# Designing a minibinder for a Planktomarina MarR regulator

The target is a MarR family transcriptional regulator from Planktomarina.

Target sequence: MTKIPEHHPSPDLEGLIGYNLKRAYVTVSDDFRRALKHDNLSPRLFSALALVKAHPGLSQSALARQLGIERSGIVAMIDELEGRGYVIRKPVPQDRRRQALQLTPAGEEAYKIALGKVQAHEARLLGGLDAGQRDALISILQKIRYQKT

Starting minibinder: MKTPLEQLKELIKNGVKENSDKIFDVMRKHAADNPELVELLKETIKEDIKKGSRDSIILGDIYDVFKNPY

The two are predicted to dock like this:
Amino acid sequence: MTKIPEHHPSPDLEGLIGYNLKRAYVTVSDDFRRALKHDNLSPRLFSALALVKAHPGLSQSALARQLGIERSGIVAMIDELEGRGYVIRKPVPQDRRRQALQLTPAGEEAYKIALGKVQAHEARLLGGLDAGQRDALISILQKIRYQKT
Amino acid sequence: MKTPLEQLKELIKNGVKENSDKIFDVMRKHAADNPELVELLKETIKEDIKKGSRDSIILGDIYDVFKNPY
């Protein structure tokens, strides 16, 4: 059984951007997670691969900070990716406590396949929006991201 | 009739990987009104990390979605 009836939120909450962003994020996150299941990847593991690809030599501590995950959780994730042959740890000369992360060729390939599935999941999920609406949505979300608090 | 907490405990006990969709659905339906569900995920993740169980990664992804309000 995979369907649960939707809650009916209060009219006041329905008018709040933060509430709607969270509820939309729940939907997007569920579909994202399901899109990667058959590759034995998850949003956390995919994000780790993406960041290591973008920043070769990234430390485990920097990865933890960027993902907002505690150090012990990051170690478990990197152990998993290393065990699959997707990531290697290299000791940093003169600081044995630091680990530099790098994708292997297998990790690059796995990331490329997963990225295609993530892109397809978003195209499917957003299929009710035309191209102009999709572009406007991204633009609005980016404006929010760059607001000063 | 099982509480949301009892449902979540049973799903975790019976297999996090096999029940990840159902775990997500319980959280989607009930987490906003039942803060103990988020706490159970947080504590289970800590335990799974200590045991070396990769279930911590699956639960961590779900926890990330629901750890904040709404």
């Amino acid at each position: 059984m995979t369907k649960i009836p939707e809650h009916h939120p209060s009219p006041d909450l329905e008018g709040l951007i933060g509430y709607n962003l969270k509820r939309a994020y729940v939907t997007v996150s569920d579909d994202f997670r399901r899109a990667l299941k058959h590759d034995n990847l998850s949003p956390r593991l995919f994000s780790a691969l993406a960041l290591v690809k973008a920043h070769p030599g990234l430390s485990q501590s920097a990865l933890a900070r960027q993902l907002g995950i505690e150090r012990s959780g990051i170690v478990a994730m990197i152990d998993e990716l290393e065990g699959r042959g997707y990531v290697i740890r290299k000791p940093v000369p003169q600081d044995r406590r630091r680990q530099a992360l790098q994708l292997t060729p297998a990790g690059e390939e796995a990331y490329k396949i997963a990225l295609g599935k993530v892109q397809a999941h978003e195209a499917r999920l957003l299929g009710g929006l035309d191209a102009g609406q999709r572009d406007a949505l991204i633009s609005i979300l980016q404006k929010i991201r760059y607001q000063k608090t | 009739m099982k509480t949301p907490l009892e449902q979540l405990k049973e799903l975790i006990k019976n297999g996090v990987k096999e029940n990840s969709d159902k775990i997500f659905d319980v959280m989607r339906k009930h987490a906003a009104d039942n803060p103990e569900l988020v706490e159970l995920l947080k504590e289970t993740i800590k335990e799974d990390i200590k045991k070396g169980s990769r279930d911590s990664i699956i639960l961590g992804d779900i926890y990330d979605v629901f750890k904040n309000p709404y």

Every structure and binding effect here was computed by a prediction model, and none was measured.

## Helix 4 and the target's R44

The first candidate made the binder swaps D61N/N68M. D61 had rested against the target's P43 and R44 and hydrogen-bonded to S42 and the R44 backbone, while N68 had a backbone hydrogen bond with the target's K22. Predicted binding was much weaker. The model could not place the binder reliably, leaving no contacts to interpret, though losing an acid near an arginine may have hurt.

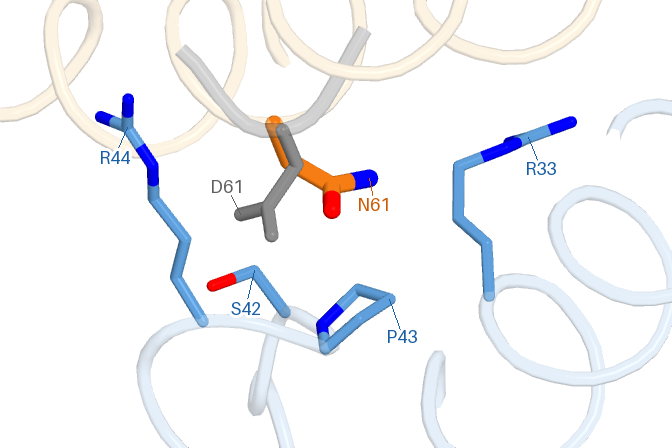
D61N beside the target's R33, S42, P43 and R44, with the old side chain gray, the new one orange and target residues blue. Here and below, any dashes link polar atoms that lie close in one sampled model; a bond that most other predictions lack is treated as absent in the text.

S20D/D61N paired the same helix 4 swap with one at S20, which had only grazed the target's R33 and K37. Computed binding went down sharply. D20 formed salt bridges with both, but N61 lost the hydrogen bond to the target's S42, and backbone bonds from the binder's tail disappeared. D61N was common to both candidates, making it the likelier cause.

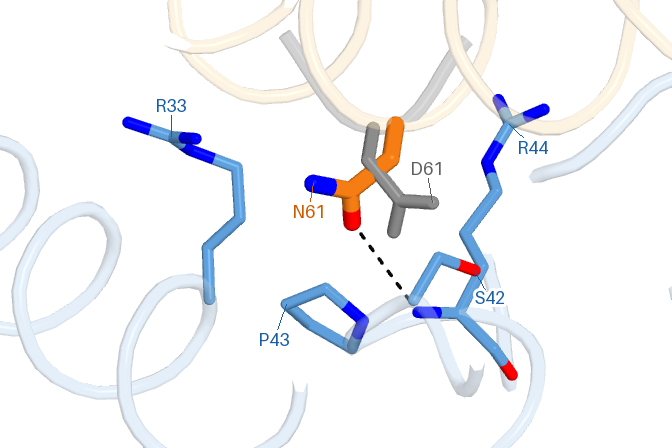
D61N with the target's R33, S42, P43 and R44.

## Helix 2 along the target's V26 to K37

In the starting binder, F24 lay across the target's V26, D30 and R33, and D64 formed a salt bridge with the target's R44. F24Q/D64R was far less likely to bind, by the model. No dependable complex emerged. Either removing the ring or setting one arginine against another could have been responsible.

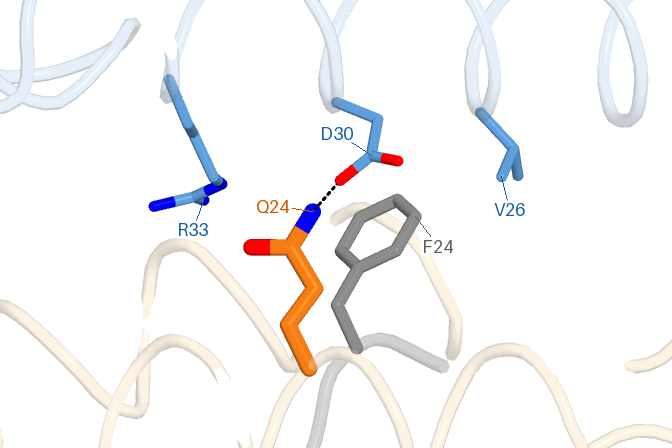
F24Q near the target's V26, D30 and R33.

S20E/F24R changed the same ring along with the lightly engaged serine. Predicted binding fell steeply, again without a trustworthy structure. A flexible, charged arginine is plausibly a poor substitute for a flat, nonpolar face against the target's V26.

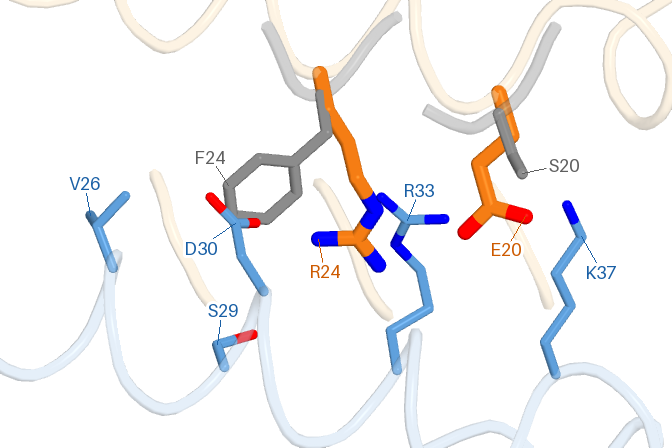
F24R and S20E among the target's V26, S29, D30, R33 and K37.

Next came S20Q/N68W, at the serine near the target's R33 and K37 and the asparagine bonded to its K22. Predicted binding was stronger, and this became the baseline. Q20 hydrogen-bonded to the target's R33 and leaned on K37, while W68 kept the backbone bond. Glutamine's longer reach offers an explanation, though neither swap was tested alone.

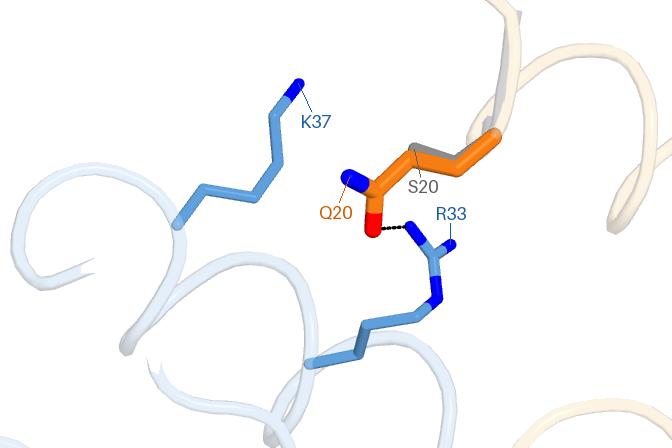
S20Q with the target's R33 and K37.

K17H/F24H replaced the lysine that hydrogen-bonded to the target's N40 and the ring over its V26, D30 and R33. Computed binding dropped far below the baseline. H17 found no lasting partner, H24 touched only the target's R33, and Q20 lost its hold. Histidine may be too small and polar to cover phenylalanine's patch.

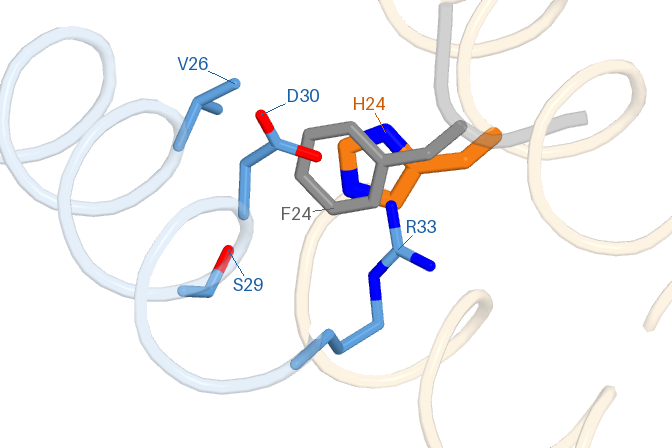
F24H beside the target's V26, S29, D30 and R33.

Before D21W/R54K, the binder's D21 formed salt bridges with the target's R33, R34 and K37, and R54 touched the target's D79 and paired with E80. The swaps were predicted to weaken binding. K54 preserved its salt bridge, whereas W21 merely lay against the target's R34 and K37. That basic cluster probably prefers a negative charge to bulk.

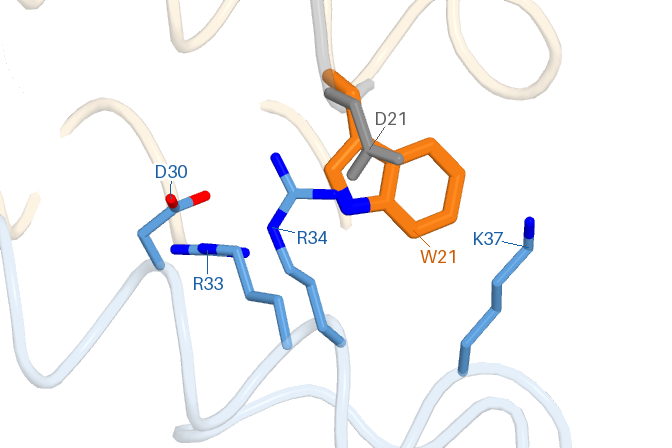
D21W with the target's D30, R33, R34 and K37.

## Nonpolar contacts and the binder's tail

I57V/V65I shortened one helix 4 side chain and lengthened another. I57 had nestled against the target's L45, M77 and E80, and V65 against its Y25 and V26. Predicted binding was much weaker. V57 traded the target's E80 for A76, I65 traded V26 for S29, and K17 and Q20 lost their hydrogen bonds. Even these small size changes seem to have shifted how the binder sat.

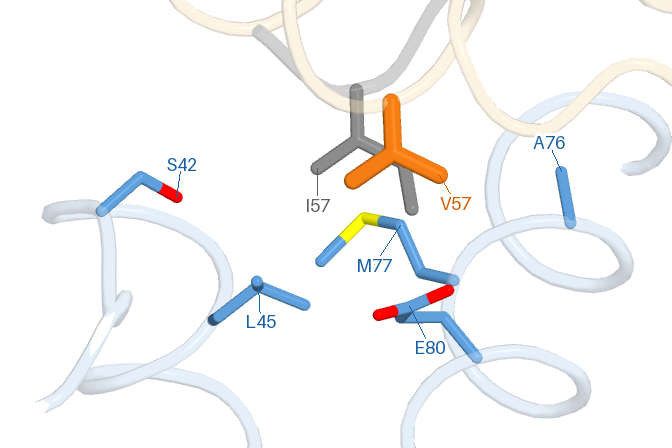
I57V among the target's S42, L45, A76, M77 and E80.

K29A/W68L altered a binder lysine with no stable target contact and the tryptophan whose backbone bonded to the target's K22. Computed binding went up, so both swaps joined Q20 in the baseline. A29 just brushed the target's E6, while L68 kept the backbone bond and also settled against K22. Leucine may suit that lysine's hydrocarbon stem, although removing a binder charge near a basic surface could also have helped.

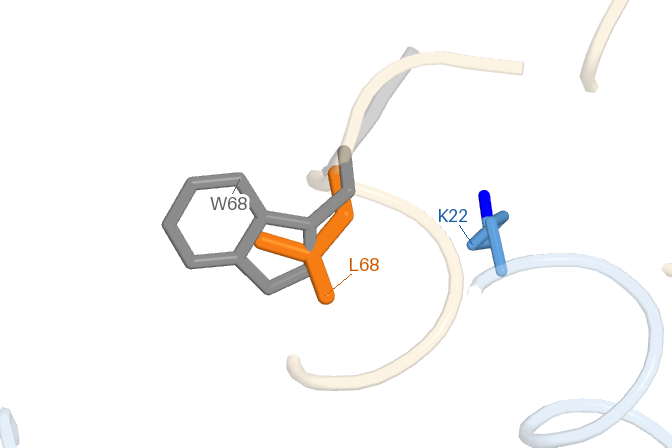
W68L next to the target's K22.

The binder's A32 had skimmed the target's H7, and P69 had a backbone hydrogen bond with the target's K22. With A32D/P69A, binding became far less likely, by the model. D32 gained a salt bridge to the target's R23, but A69 and V65 lost their bonds to K22, and Y70 left the target's L13. Proline's rigidity may have been holding the tail in shape.

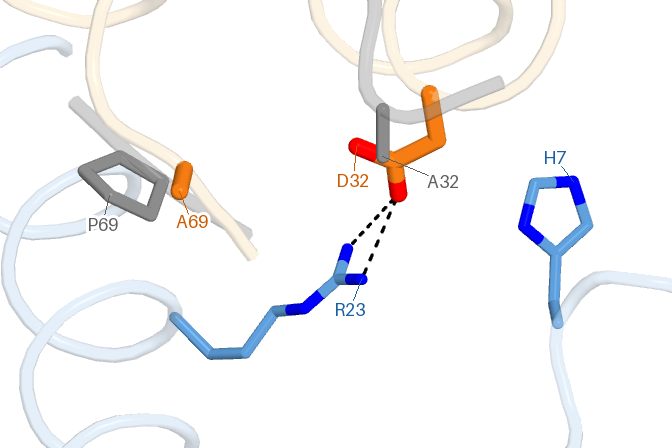
A32D and P69A, shown with the target's H7 and R23.

## Contacts at the target's N40, D30 and S72

K17N/R28N replaced the binder's link to the target's N40 and an arginine that lay along the target's I4 and V26 and paired with D30. Computed binding went down. N17 made no consistent contact, and N28 exchanged its old partners for a hydrogen bond to the target's R23. Asparagine probably lacked the reach at both sites, and it could not supply the charge.

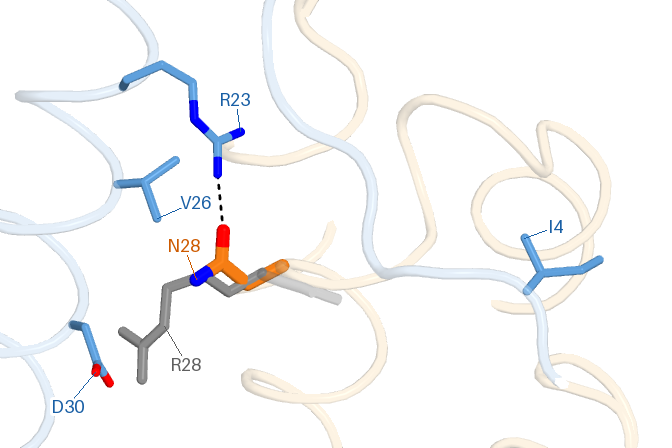
R28N with the target's I4, R23, V26 and D30.

F24K/I49T put polar side chains in place of the ring over the target's V26 and the isoleucine touching its S72. Predicted binding weakened greatly, and the model settled on no reliable arrangement. Every replacement of F24 had accompanied a large loss, suggesting that the ring mattered, though each came with another swap.

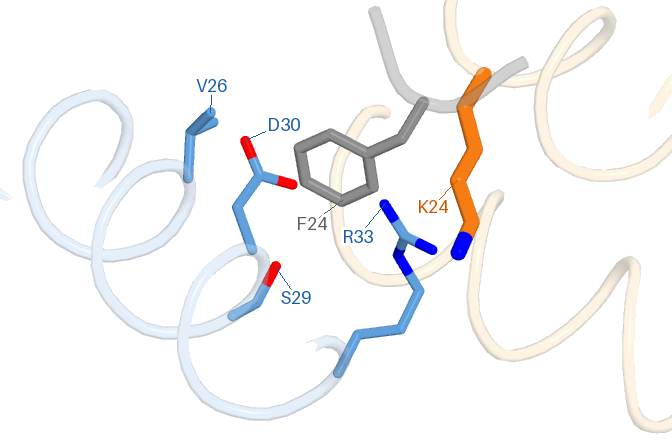
F24K near the target's V26, S29, D30 and R33.

K17L/I49P revisited the residues facing the target's N40 and S72. The pair was predicted to weaken binding severely. L17 hardly reached its partner, P49 made no steady contact, and L68 and P69 loosened their grip on the target's K22. Leucine's side chain cannot hydrogen-bond, and proline may have distorted helix 3.

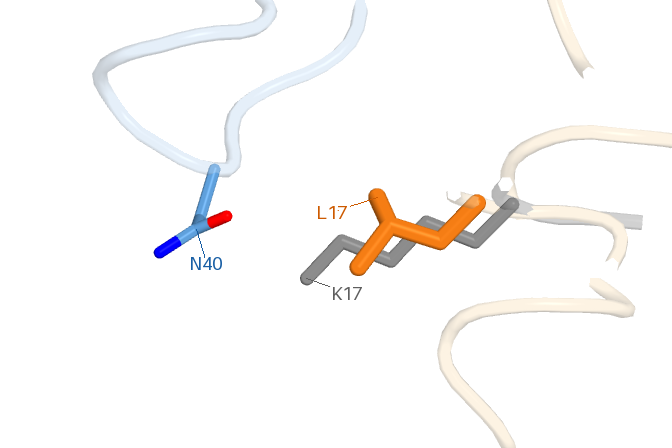
K17L beside the target's N40.

## The tail at the target's L13 to R23

D64R/Y70D changed the acid paired with the target's R44 and the terminal tyrosine, which fitted among the target's L13, G18, Y19 and K22. Predicted binding was weaker. R64 reached the backbone of the target's L67 and G68 but sat close to the like-charged R44. D70 swapped the ring's contacts for salt bridges to the target's K22 and R23, which apparently did not make up for that repulsion and for lost backbone bonds at G60, V65 and P69.

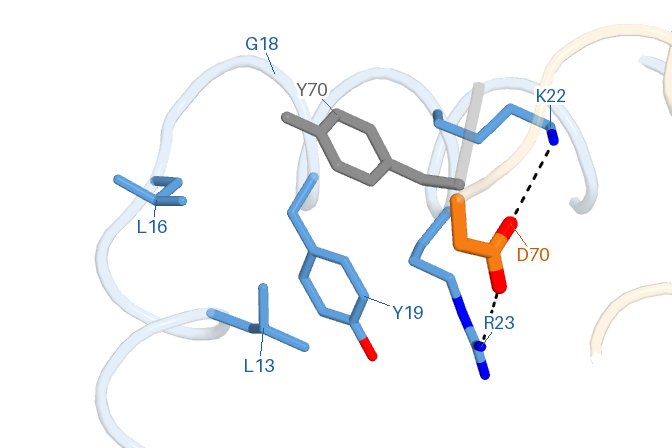
Y70D among the target's L13, L16, G18, Y19, K22 and R23.

V65Y/P69Y enlarged two residues whose backbones bonded to the target's K22, with V65 also touching its Y25 and V26. Computed binding plunged. The predicted complex was too uncertain to read, but tyrosines could have crowded the site or reshaped the tail.

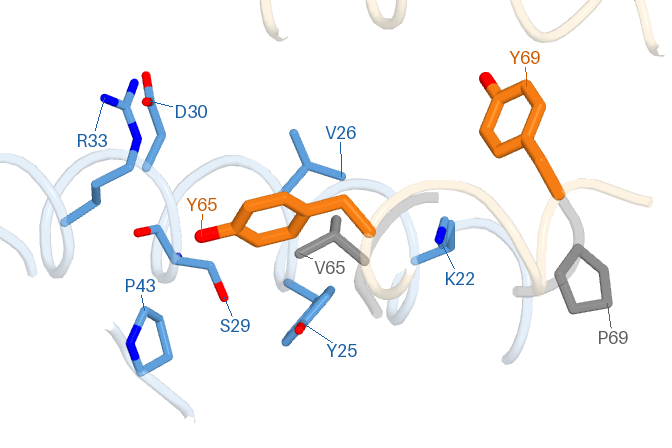
V65Y and P69Y with the target's K22, Y25, V26, S29, D30, R33 and P43.

R28H/Y70F replaced the arginine paired with the target's D30 and removed the hydroxyl from the ring beside its Y19. This candidate was much less likely to bind, by the model. F70 kept all the tyrosine's contacts, while H28 retained only the target's V26, and K17 and Q20 lost their hydrogen bonds. That points toward R28H, though the contacts do not fully explain why the drop exceeded that of K17N/R28N.

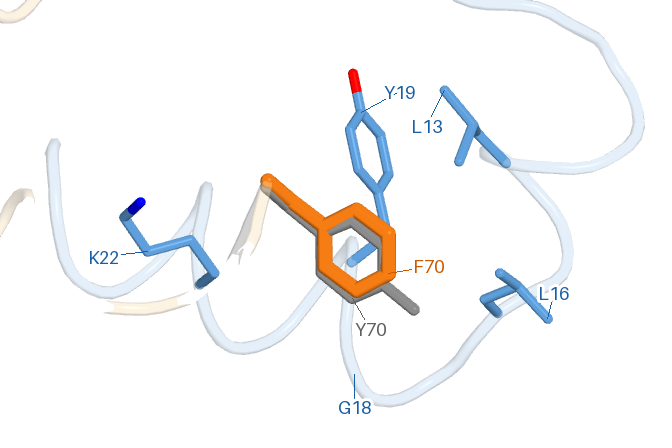
Y70F with the target's L13, L16, G18, Y19 and K22.

## What this target wants

The best design carried S20Q/K29A/W68L through its accepted steps, amounting to S20Q/K29A/N68L relative to the start. Its modelled interface was confident, and its predicted binding was much stronger than the starting binder's.

Best design: MKTPLEQLKELIKNGVKENQDKIFDVMRAHAADNPELVELLKETIKEDIKKGSRDSIILGDIYDVFKLPY

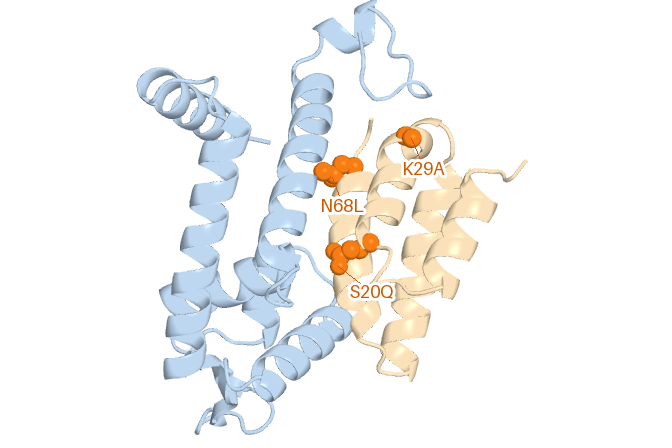
The whole final complex, with the target pale blue, the binder pale orange and side chains that differ from the start as orange spheres.

Because swaps came in pairs, preferences at single positions remain inferences. Along the binder's helix 2, the predictions favor phenylalanine at 24 over the target's V26, an acid at 21 facing its R33, R34 and K37, and arginine at 28 for its D30. Glutamine at 20 and lysine at 17 add long-reaching hydrogen bonds, and alanine suffices at 29.

On helix 4, they favor acids at 61 and 64 near the target's R44, a positive charge at 54 for its E80, and closely fitted nonpolar side chains, with isoleucine at 57 and valine at 65. In the tail, they favor leucine at 68, proline at 69 and an aromatic ring at 70, gathered around the target's K22.

The predictions argue against polar replacements for F24 or I49, proline in helix 3, resizing the snug helix 4 residues and bringing positive charge toward the target's R44. Above all, they give little reward for a new salt bridge on this basic surface when it comes at the cost of existing packing and backbone hydrogen bonds.